The target is the Lactobacillus surface layer protein SlpB, or possibly one domain of it: MHIATIYDKNGKATHEPALRAYNTVSVVSDPVTLKDEKGKDAGKFYKLAGKDQYIKVGNVDGTSRSLKHNSYVYKSTGKRRGKTVLKKNSSVTTYGKSFMIAGHQMYRIGENQYVKKANF

The starting nanobody, numbered sequentially along its chain, is: QVQLVESGGGLVQPGGSLRLSCAASRSKGGYSKSGWYRQAPGKERESVASHRRFGFLVYADSVKGRFTISRDNAKNTVYLQMNSLKPEDTAVYYCTTEGSYTDDESWGQGTQVTVSS

Folding the sequences together gives this model.
Amino acid sequence: MHIATIYDKNGKATHEPALRAYNTVSVVSDPVTLKDEKGKDAGKFYKLAGKDQYIKVGNVDGTSRSLKHNSYVYKSTGKRRGKTVLKKNSSVTTYGKSFMIAGHQMYRIGENQYVKKANF
Amino acid sequence: QVQLVESGGGLVQPGGSLRLSCAASRSKGGYSKSGWYRQAPGKERESVASHRRFGFLVYADSVKGRFTISRDNAKNTVYLQMNSLKPEDTAVYYCTTEGSYTDDESWGQGTQVTVSS
């Protein structure tokens, strides 16, 4: 499962295979703001330890969000993942932007774990 | 509620090593955030090492190359291997973890690490 695109020192996506969930990866502790080749802000990234490779901070730190509704957890297939119900008002960390799964915008909250964006 | 049990602290001479352990109640998903913080007398609590979701490892610059965080998912245990210890590493070390689905953070009681001649 793809979890993070690898970027170069100018914040441009590389051709490297995206990072996968089953591999541990060390990053440098302080995120850096990268500049593109024109000197413009390309965003914040973590540097991979010992490599000239970068990943977006949102894939590492995520964004903390509160649920407005009791919510199911879904798999990448759009099928419900188990019988867990996340309680209204719980704080949940989402990773990256939302995207379409089975007709619903969803946020990634973990490995093969998604929650509908509409519940936030 | 996630329960955390820390062990492995103690007194060690400079240059020595210690291995801290933190056993947690089972967390589904295997990518729950876990980490180690420390607090020395008179100082703010600081992050030492973090095993983020999806397998990202984040270290404080002061410990990089000397400390290694690892996780045994079968045992729901997080470890901190501390090598080349310095007096500046003296602190109470706390284990933390989040639940599998939510940001509810649990903390251990802390274990004292003292690095002294």

All structures here, and every gain or loss in binding, are computed predictions that no measurement has confirmed.

Problem: With the starting nanobody as the baseline, what does R53H + F54Y do in its CDR2 loop?

Solution: The variant is a poorer predicted binder. In the baseline, Arg53 hydrogen-bonds to target Tyr95, and Phe54 nestles among target Ile3, Tyr95, Arg108, Gly110 and Glu111. The variant cannot be placed reliably, so neither substitution can be singled out.

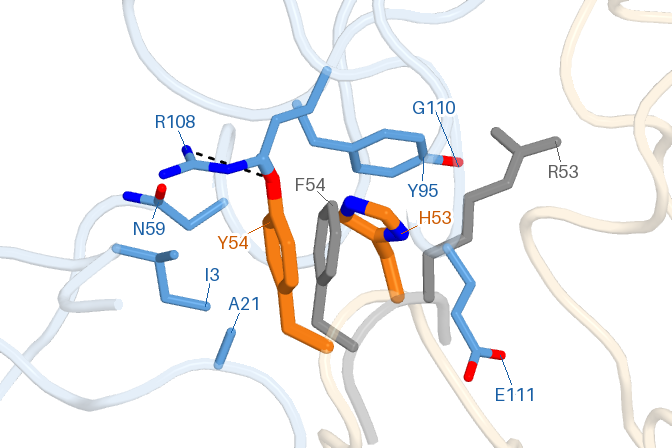
R53H + F54Y near target Ile3, Tyr95 and Arg108, with old side chains gray, new ones orange and target residues blue. Dashes in these pictures mark polar contacts in a single prediction; the text goes by what most predictions agree on, which may be fewer bonds.

Problem: What follows from V58M, further along CDR2?

Solution: It is predicted to be advantageous and becomes the baseline. Methionine keeps valine's contacts with target Val27 and Ser29 and also reaches Tyr46. That longer nonpolar reach probably explains the gain, which comes even though binder Asp103 loses hydrogen bonds to target Ser64 and the Ser91 backbone.

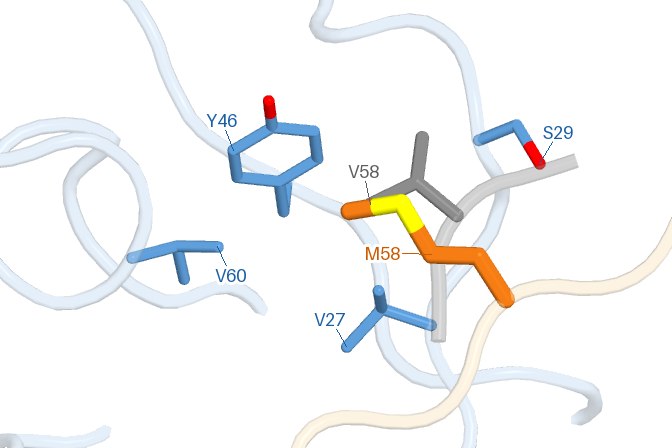
V58M beside target Val27, Ser29 and Tyr46.

Problem: How does the neighboring substitution L57Y fare?

Solution: It is far inferior by the score. Leu57 rests on target Thr24 and Val25 while its backbone hydrogen-bonds to Val25 and Val27. With tyrosine no dependable pose emerges, perhaps because a bulky ring disrupts this close backbone pairing.

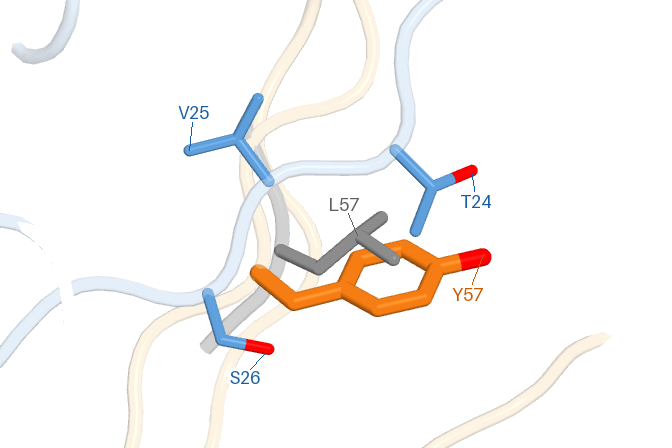
L57Y beside target Thr24, Val25 and Ser26.

Problem: What happens with R52P + S100R, in CDR2 and CDR3?

Solution: The pair is predicted to be severely damaging, and the complex cannot be modelled with confidence. Arg52 forms a salt bridge with target Asp61, and Ser100 a hydrogen bond with target Gln113. Proline removes the bridging charge and constrains the backbone, making it the likelier cause.

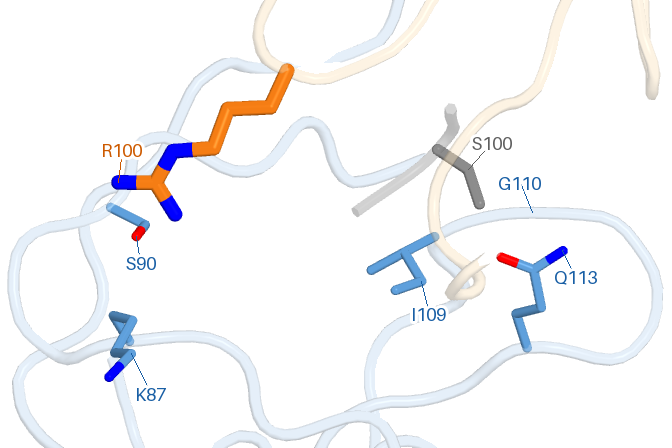
S100R near target Ile109 and Gln113, with the variant laid onto the baseline pose.

Problem: What about G29N + R53F + G55N, spanning CDR1 and CDR2?

Solution: The set is predicted to be tolerated, with no clear gain, so the baseline stays. Phe53 leaves target Tyr95 for Arg108 and Gly110. Asn29 and Asn55 preserve the glycines' backbone bonds to target Gln113 and Val25, respectively, and Asn55 adds contacts with Ala21 and Thr24. Small losses elsewhere may offset these additions.

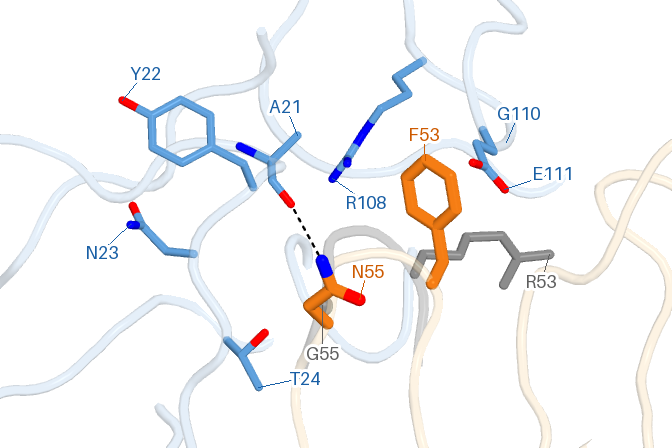
R53F + G55N near target Ala21, Thr24, Arg108 and Gly110.

Problem: How does G29T + F54I + Y101Q, touching all three CDRs, compare?

Solution: It is a poorer predicted binder. The pose shifts, and Ile54 keeps target Tyr95 but leaves Arg108, Gly110 and Glu111. Tyr101 covers target Val73, Thr84, Leu86, Ile109 and Gln113, whereas Gln101 retains only Leu86. Thr29 also loses the backbone bond to Gln113, so several causes are plausible.

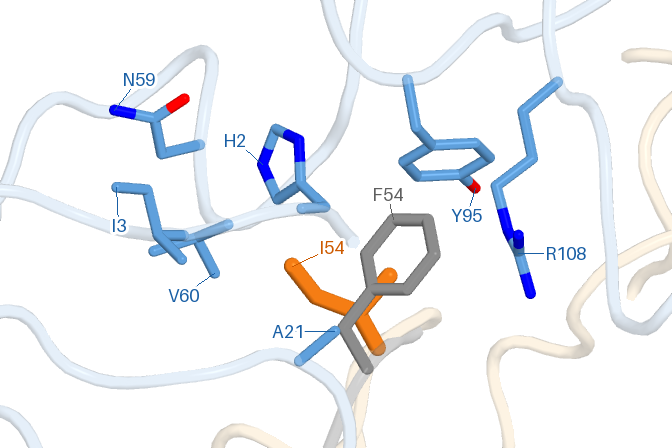
F54I among target His2, Val60, Tyr95 and Arg108.

Problem: What does Y101W do alone in CDR3?

Solution: It is about level by the score and is not kept. Tryptophan loses target Gln113 but still covers Val73, Thr84, Leu86 and Ile109, suggesting that either large ring can serve this mostly nonpolar patch.

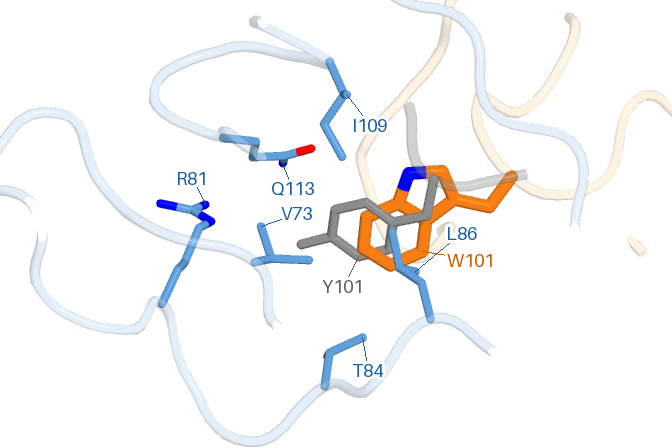
Y101W against target Val73, Thr84, Leu86 and Ile109.

Problem: What is the effect of F54I + G55P in CDR2?

Solution: This variant is a much poorer predicted binder, with no trustworthy pose. Isoleucine replaces the ring lying against target Tyr95, and proline lacks the amide hydrogen that Gly55 may need for its backbone bond to target Val25. Either could matter.

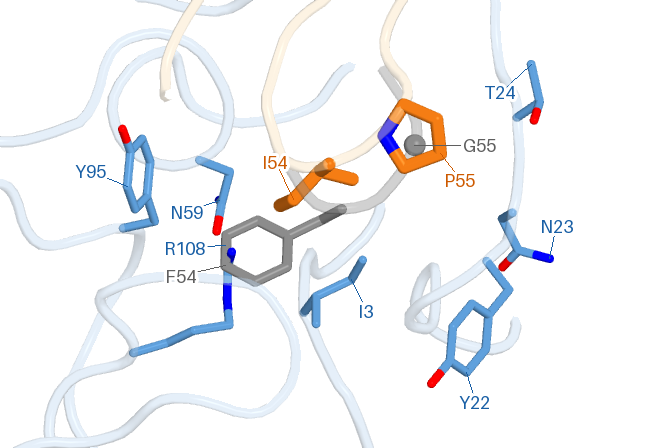
F54I + G55P near target Tyr22, Thr24 and Tyr95.

Problem: Where does S32A + F56Y + S100R, one substitution per CDR, lead?

Solution: The variant is superior by the score and becomes the baseline. Residue 32 has no lasting target contact before or after. Tyr56 loses target Ile3 but keeps Leu19, Val25, Ile55 and Val60, while Arg100 only grazes Gln113, serine's former hydrogen-bond partner. Binder Asp103 regains its bonds to target Ser64 and Ser91, which may help, but no single substitution can be credited.

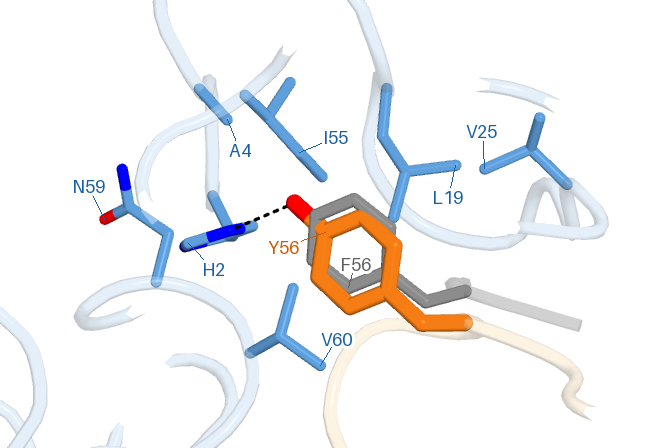
F56Y among target Leu19, Val25, Ile55 and Val60.

Problem: How does CDR2 respond to F54Q + Y56N?

Solution: The result is far inferior by the score, and no reliable complex is found. Both rings give way to polar amides, which probably compensate poorly for the lost packing against target Tyr95 and the hydrophobic cluster around Ile55.

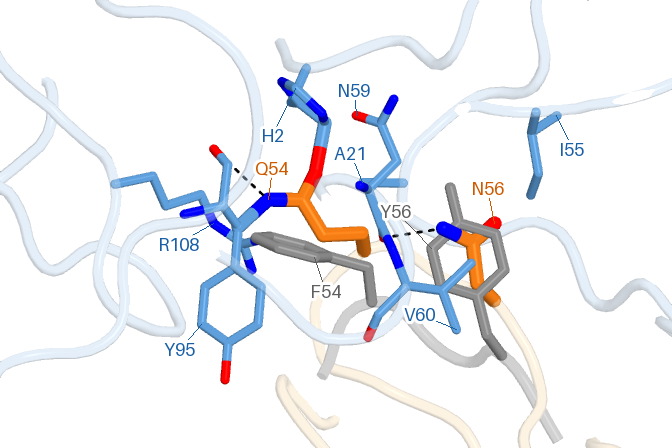
F54Q + Y56N near target Ile55, Val60 and Tyr95.

Problem: And Y56M + L57W, in the same loop?

Solution: The combination is predicted to be damaging. Met56 picks up target Ile3 but loses Leu19 and Ile55. The pose moves, with Trp57 backbone-bonding to target Asn23 and Val25 instead of Val25 and Val27. As with L57Y, a large ring may disturb the pairing.

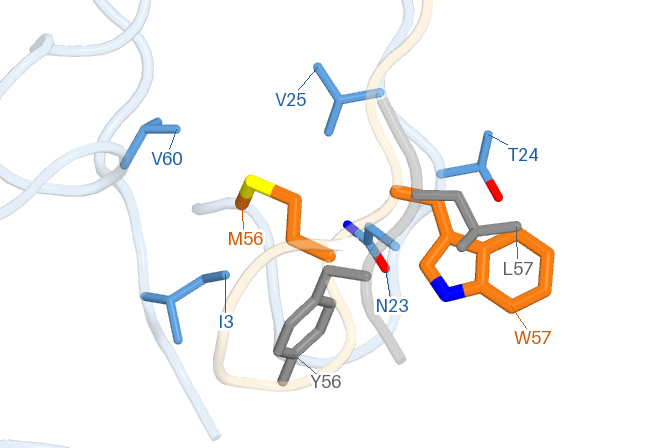
Y56M + L57W near target Asn23, Thr24 and Val25, with the old binder laid onto the new pose.

Problem: What does F54M do by itself?

Solution: It is predicted to be tolerated, leaving the baseline unchanged. Methionine holds target Tyr95, Arg108 and Gly110 and trades Glu111 for His2. A flexible nonpolar chain can apparently stand in for this ring.

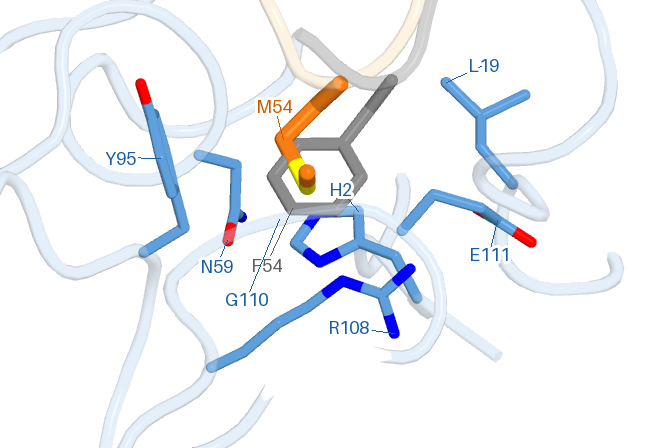
F54M beside target His2, Tyr95, Arg108 and Gly110.

Problem: What comes of Y31H + F54R, in CDR1 and CDR2?

Solution: A much poorer predicted binder results. His31 loses tyrosine's contacts with target Tyr22 and Glu111. Arg54 makes hydrogen bonds to target His2 and the Asn59 backbone, but sits close to positively charged Arg108. Repulsion and lost packing plausibly outweigh the new bonds.

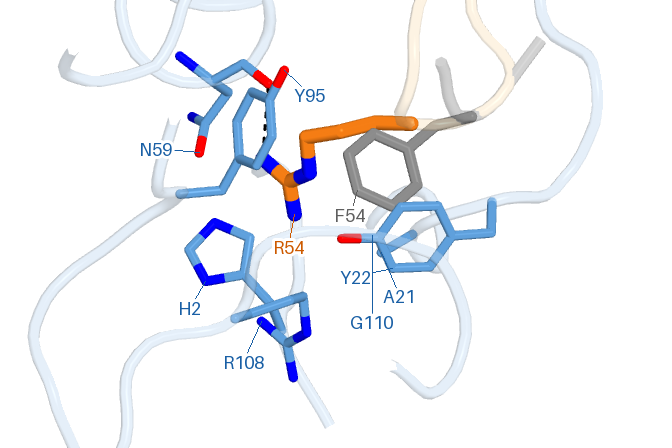
F54R near target His2, Asn59, Tyr95 and Arg108.

Problem: How does F54M + Y101W + T102S, across CDR2 and CDR3, perform?

Solution: It is inferior by the score. Met54 still lies against target Tyr95, but Trp101 touches only Leu86 and Val92. Ser102 loses threonine's faint contacts, and Asp103 loses bonds to target Ser64 and the Ser91 backbone. The first two substitutions were separately tolerated, so T102S or the combination may unsettle CDR3.

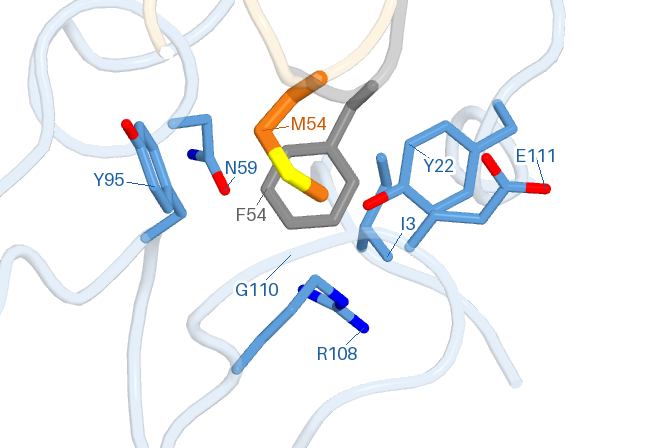
F54M near target Tyr95, Arg108 and Gly110.

Problem: What is the consequence of Y56P in CDR2?

Solution: It is predicted to be highly damaging. Of tyrosine's hydrophobic partners on the target, proline keeps only Val60. The pose shifts, and binder Gly55 loses its backbone bond to target Val25. Proline seems too small and rigid here, despite a new salt bridge from binder Lys33 to target Asp61.

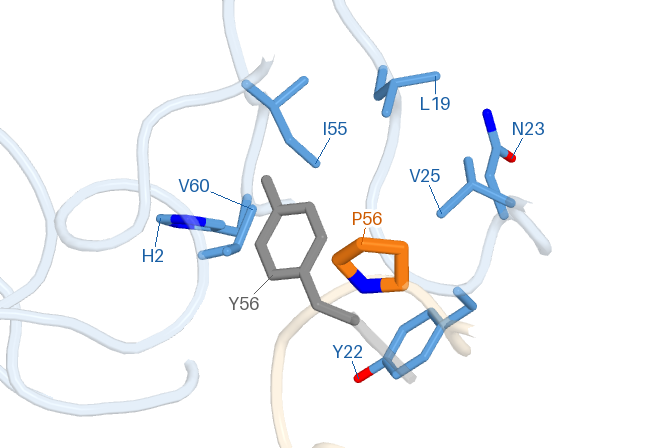
Y56P near target Leu19, Val25, Ile55 and Val60.

Problem: What about L57Q + R100S + Y101H, in CDR2 and CDR3?

Solution: This is a poorer predicted binder. Gln57 preserves the backbone pairing but loses side-chain contact with target Val25, and Ser100 merely brushes target Thr93. His101 makes no consistent contact, vacating the target's Leu86 patch, which may be the main cost.

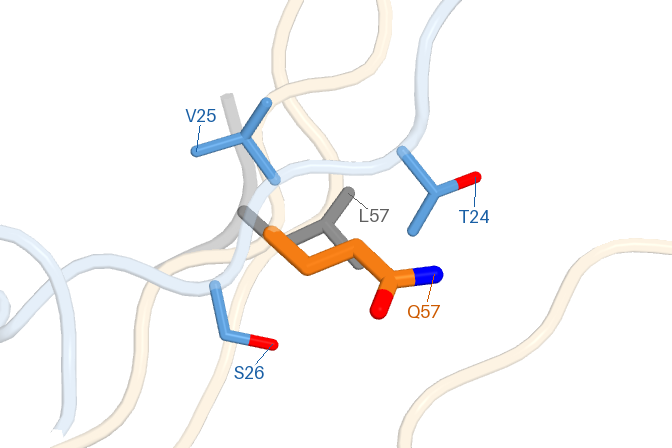
L57Q beside target Thr24, Val25 and Ser26.

Problem: What does S34M do in CDR1?

Solution: The substitution is predicted to be damaging. Neither serine nor methionine steadily touches the target, yet binder Tyr101 loses target Val73, Thr84 and Gln113. The effect looks indirect, and the contacts do not reveal its route.

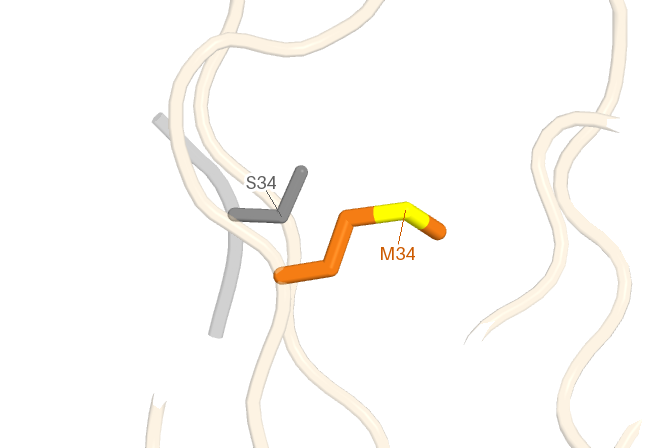
S34M, with no target residue close enough to be drawn.

Problem: How does Y56F + D103N, in CDR2 and CDR3, turn out?

Solution: The variant is a better predicted binder and becomes the baseline. Phe56 recovers target Ile3 and keeps the rest of the hydrophobic cluster. Asn103 loses a bond to the target Thr93 backbone but retains hydrogen bonds to Ser64, Ser91 and Thr93. Shedding a hydroxyl or a charge could each make burial easier, and their shares are unresolved.

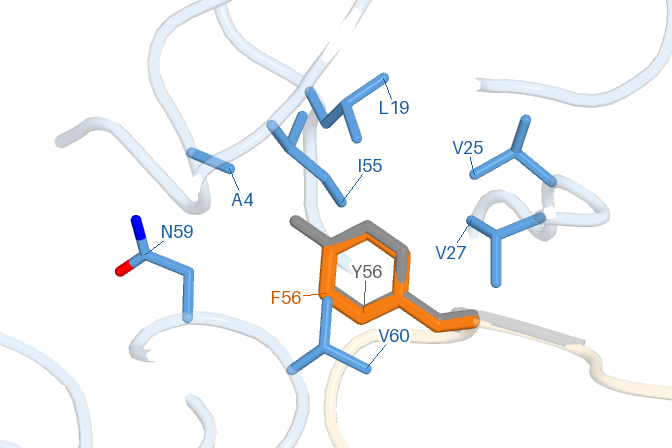
Y56F among target Leu19, Val25, Ile55 and Val60.

Problem: What follows from R53K + Y101W + T102S, in the same two loops?

Solution: It is far inferior by the score. Lys53 keeps target Tyr95 and adds Gly110 and a bond to the Ile109 backbone. However, Trp101 holds only target Leu86 and Ile109, Ser102 just skims Ser91, and Asn103 loses its hold on Ser91. CDR3 again appears to loosen when Y101W accompanies T102S.

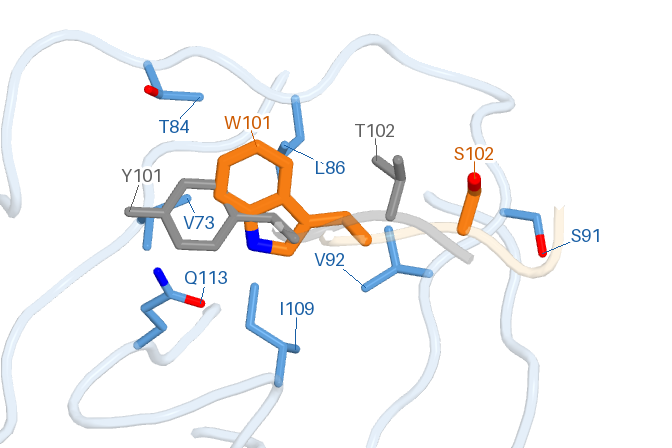
Y101W + T102S near target Leu86, Ser91, Val92 and Ile109.

The best design is the baseline reached with Y56F + D103N. It differs from the start by S32A + V58M + S100R + D103N and is a far better predicted binder, although its modelled interface is only moderately confident.

Its sequence is: QVQLVESGGGLVQPGGSLRLSCAASRSKGGYAKSGWYRQAPGKERESVASHRRFGFLMYADSVKGRFTISRDNAKNTVYLQMNSLKPEDTAVYYCTTEGRYTNDESWGQGTQVTVSS

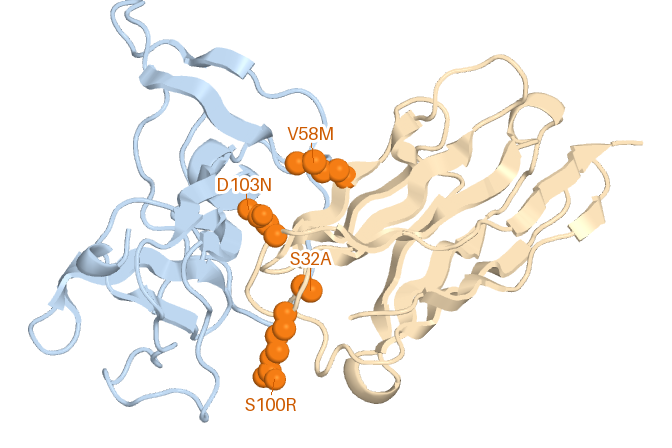
The final complex, with the target pale blue, the binder pale orange and side chains that differ from the start as orange spheres.

For this target, the predictions favor a CDR2 that pairs its backbone with target Val25 and Val27 and supplies nonpolar side chains. They favor phenylalanine or methionine at binder position 54 against target Tyr95, phenylalanine or tyrosine at 56 in the hydrophobic cluster, leucine at 57, and methionine at 58 reaching target Tyr46. Binder Arg52 provides the salt bridge to target Asp61.

In CDR3, they favor a large aromatic at 101 over target Leu86 and Ile109, threonine retained at 102, and asparagine or aspartate at 103 for hydrogen bonds to target Ser64, Ser91 and Thr93. Binder Arg100 has no demonstrated benefit of its own and lies near the like charge of target Arg81.

The predictions disfavor proline in CDR2, bulky rings at 57, methionine at 34, and polar or positive replacements at 54, though the evidence on those replacements comes only from combined substitutions.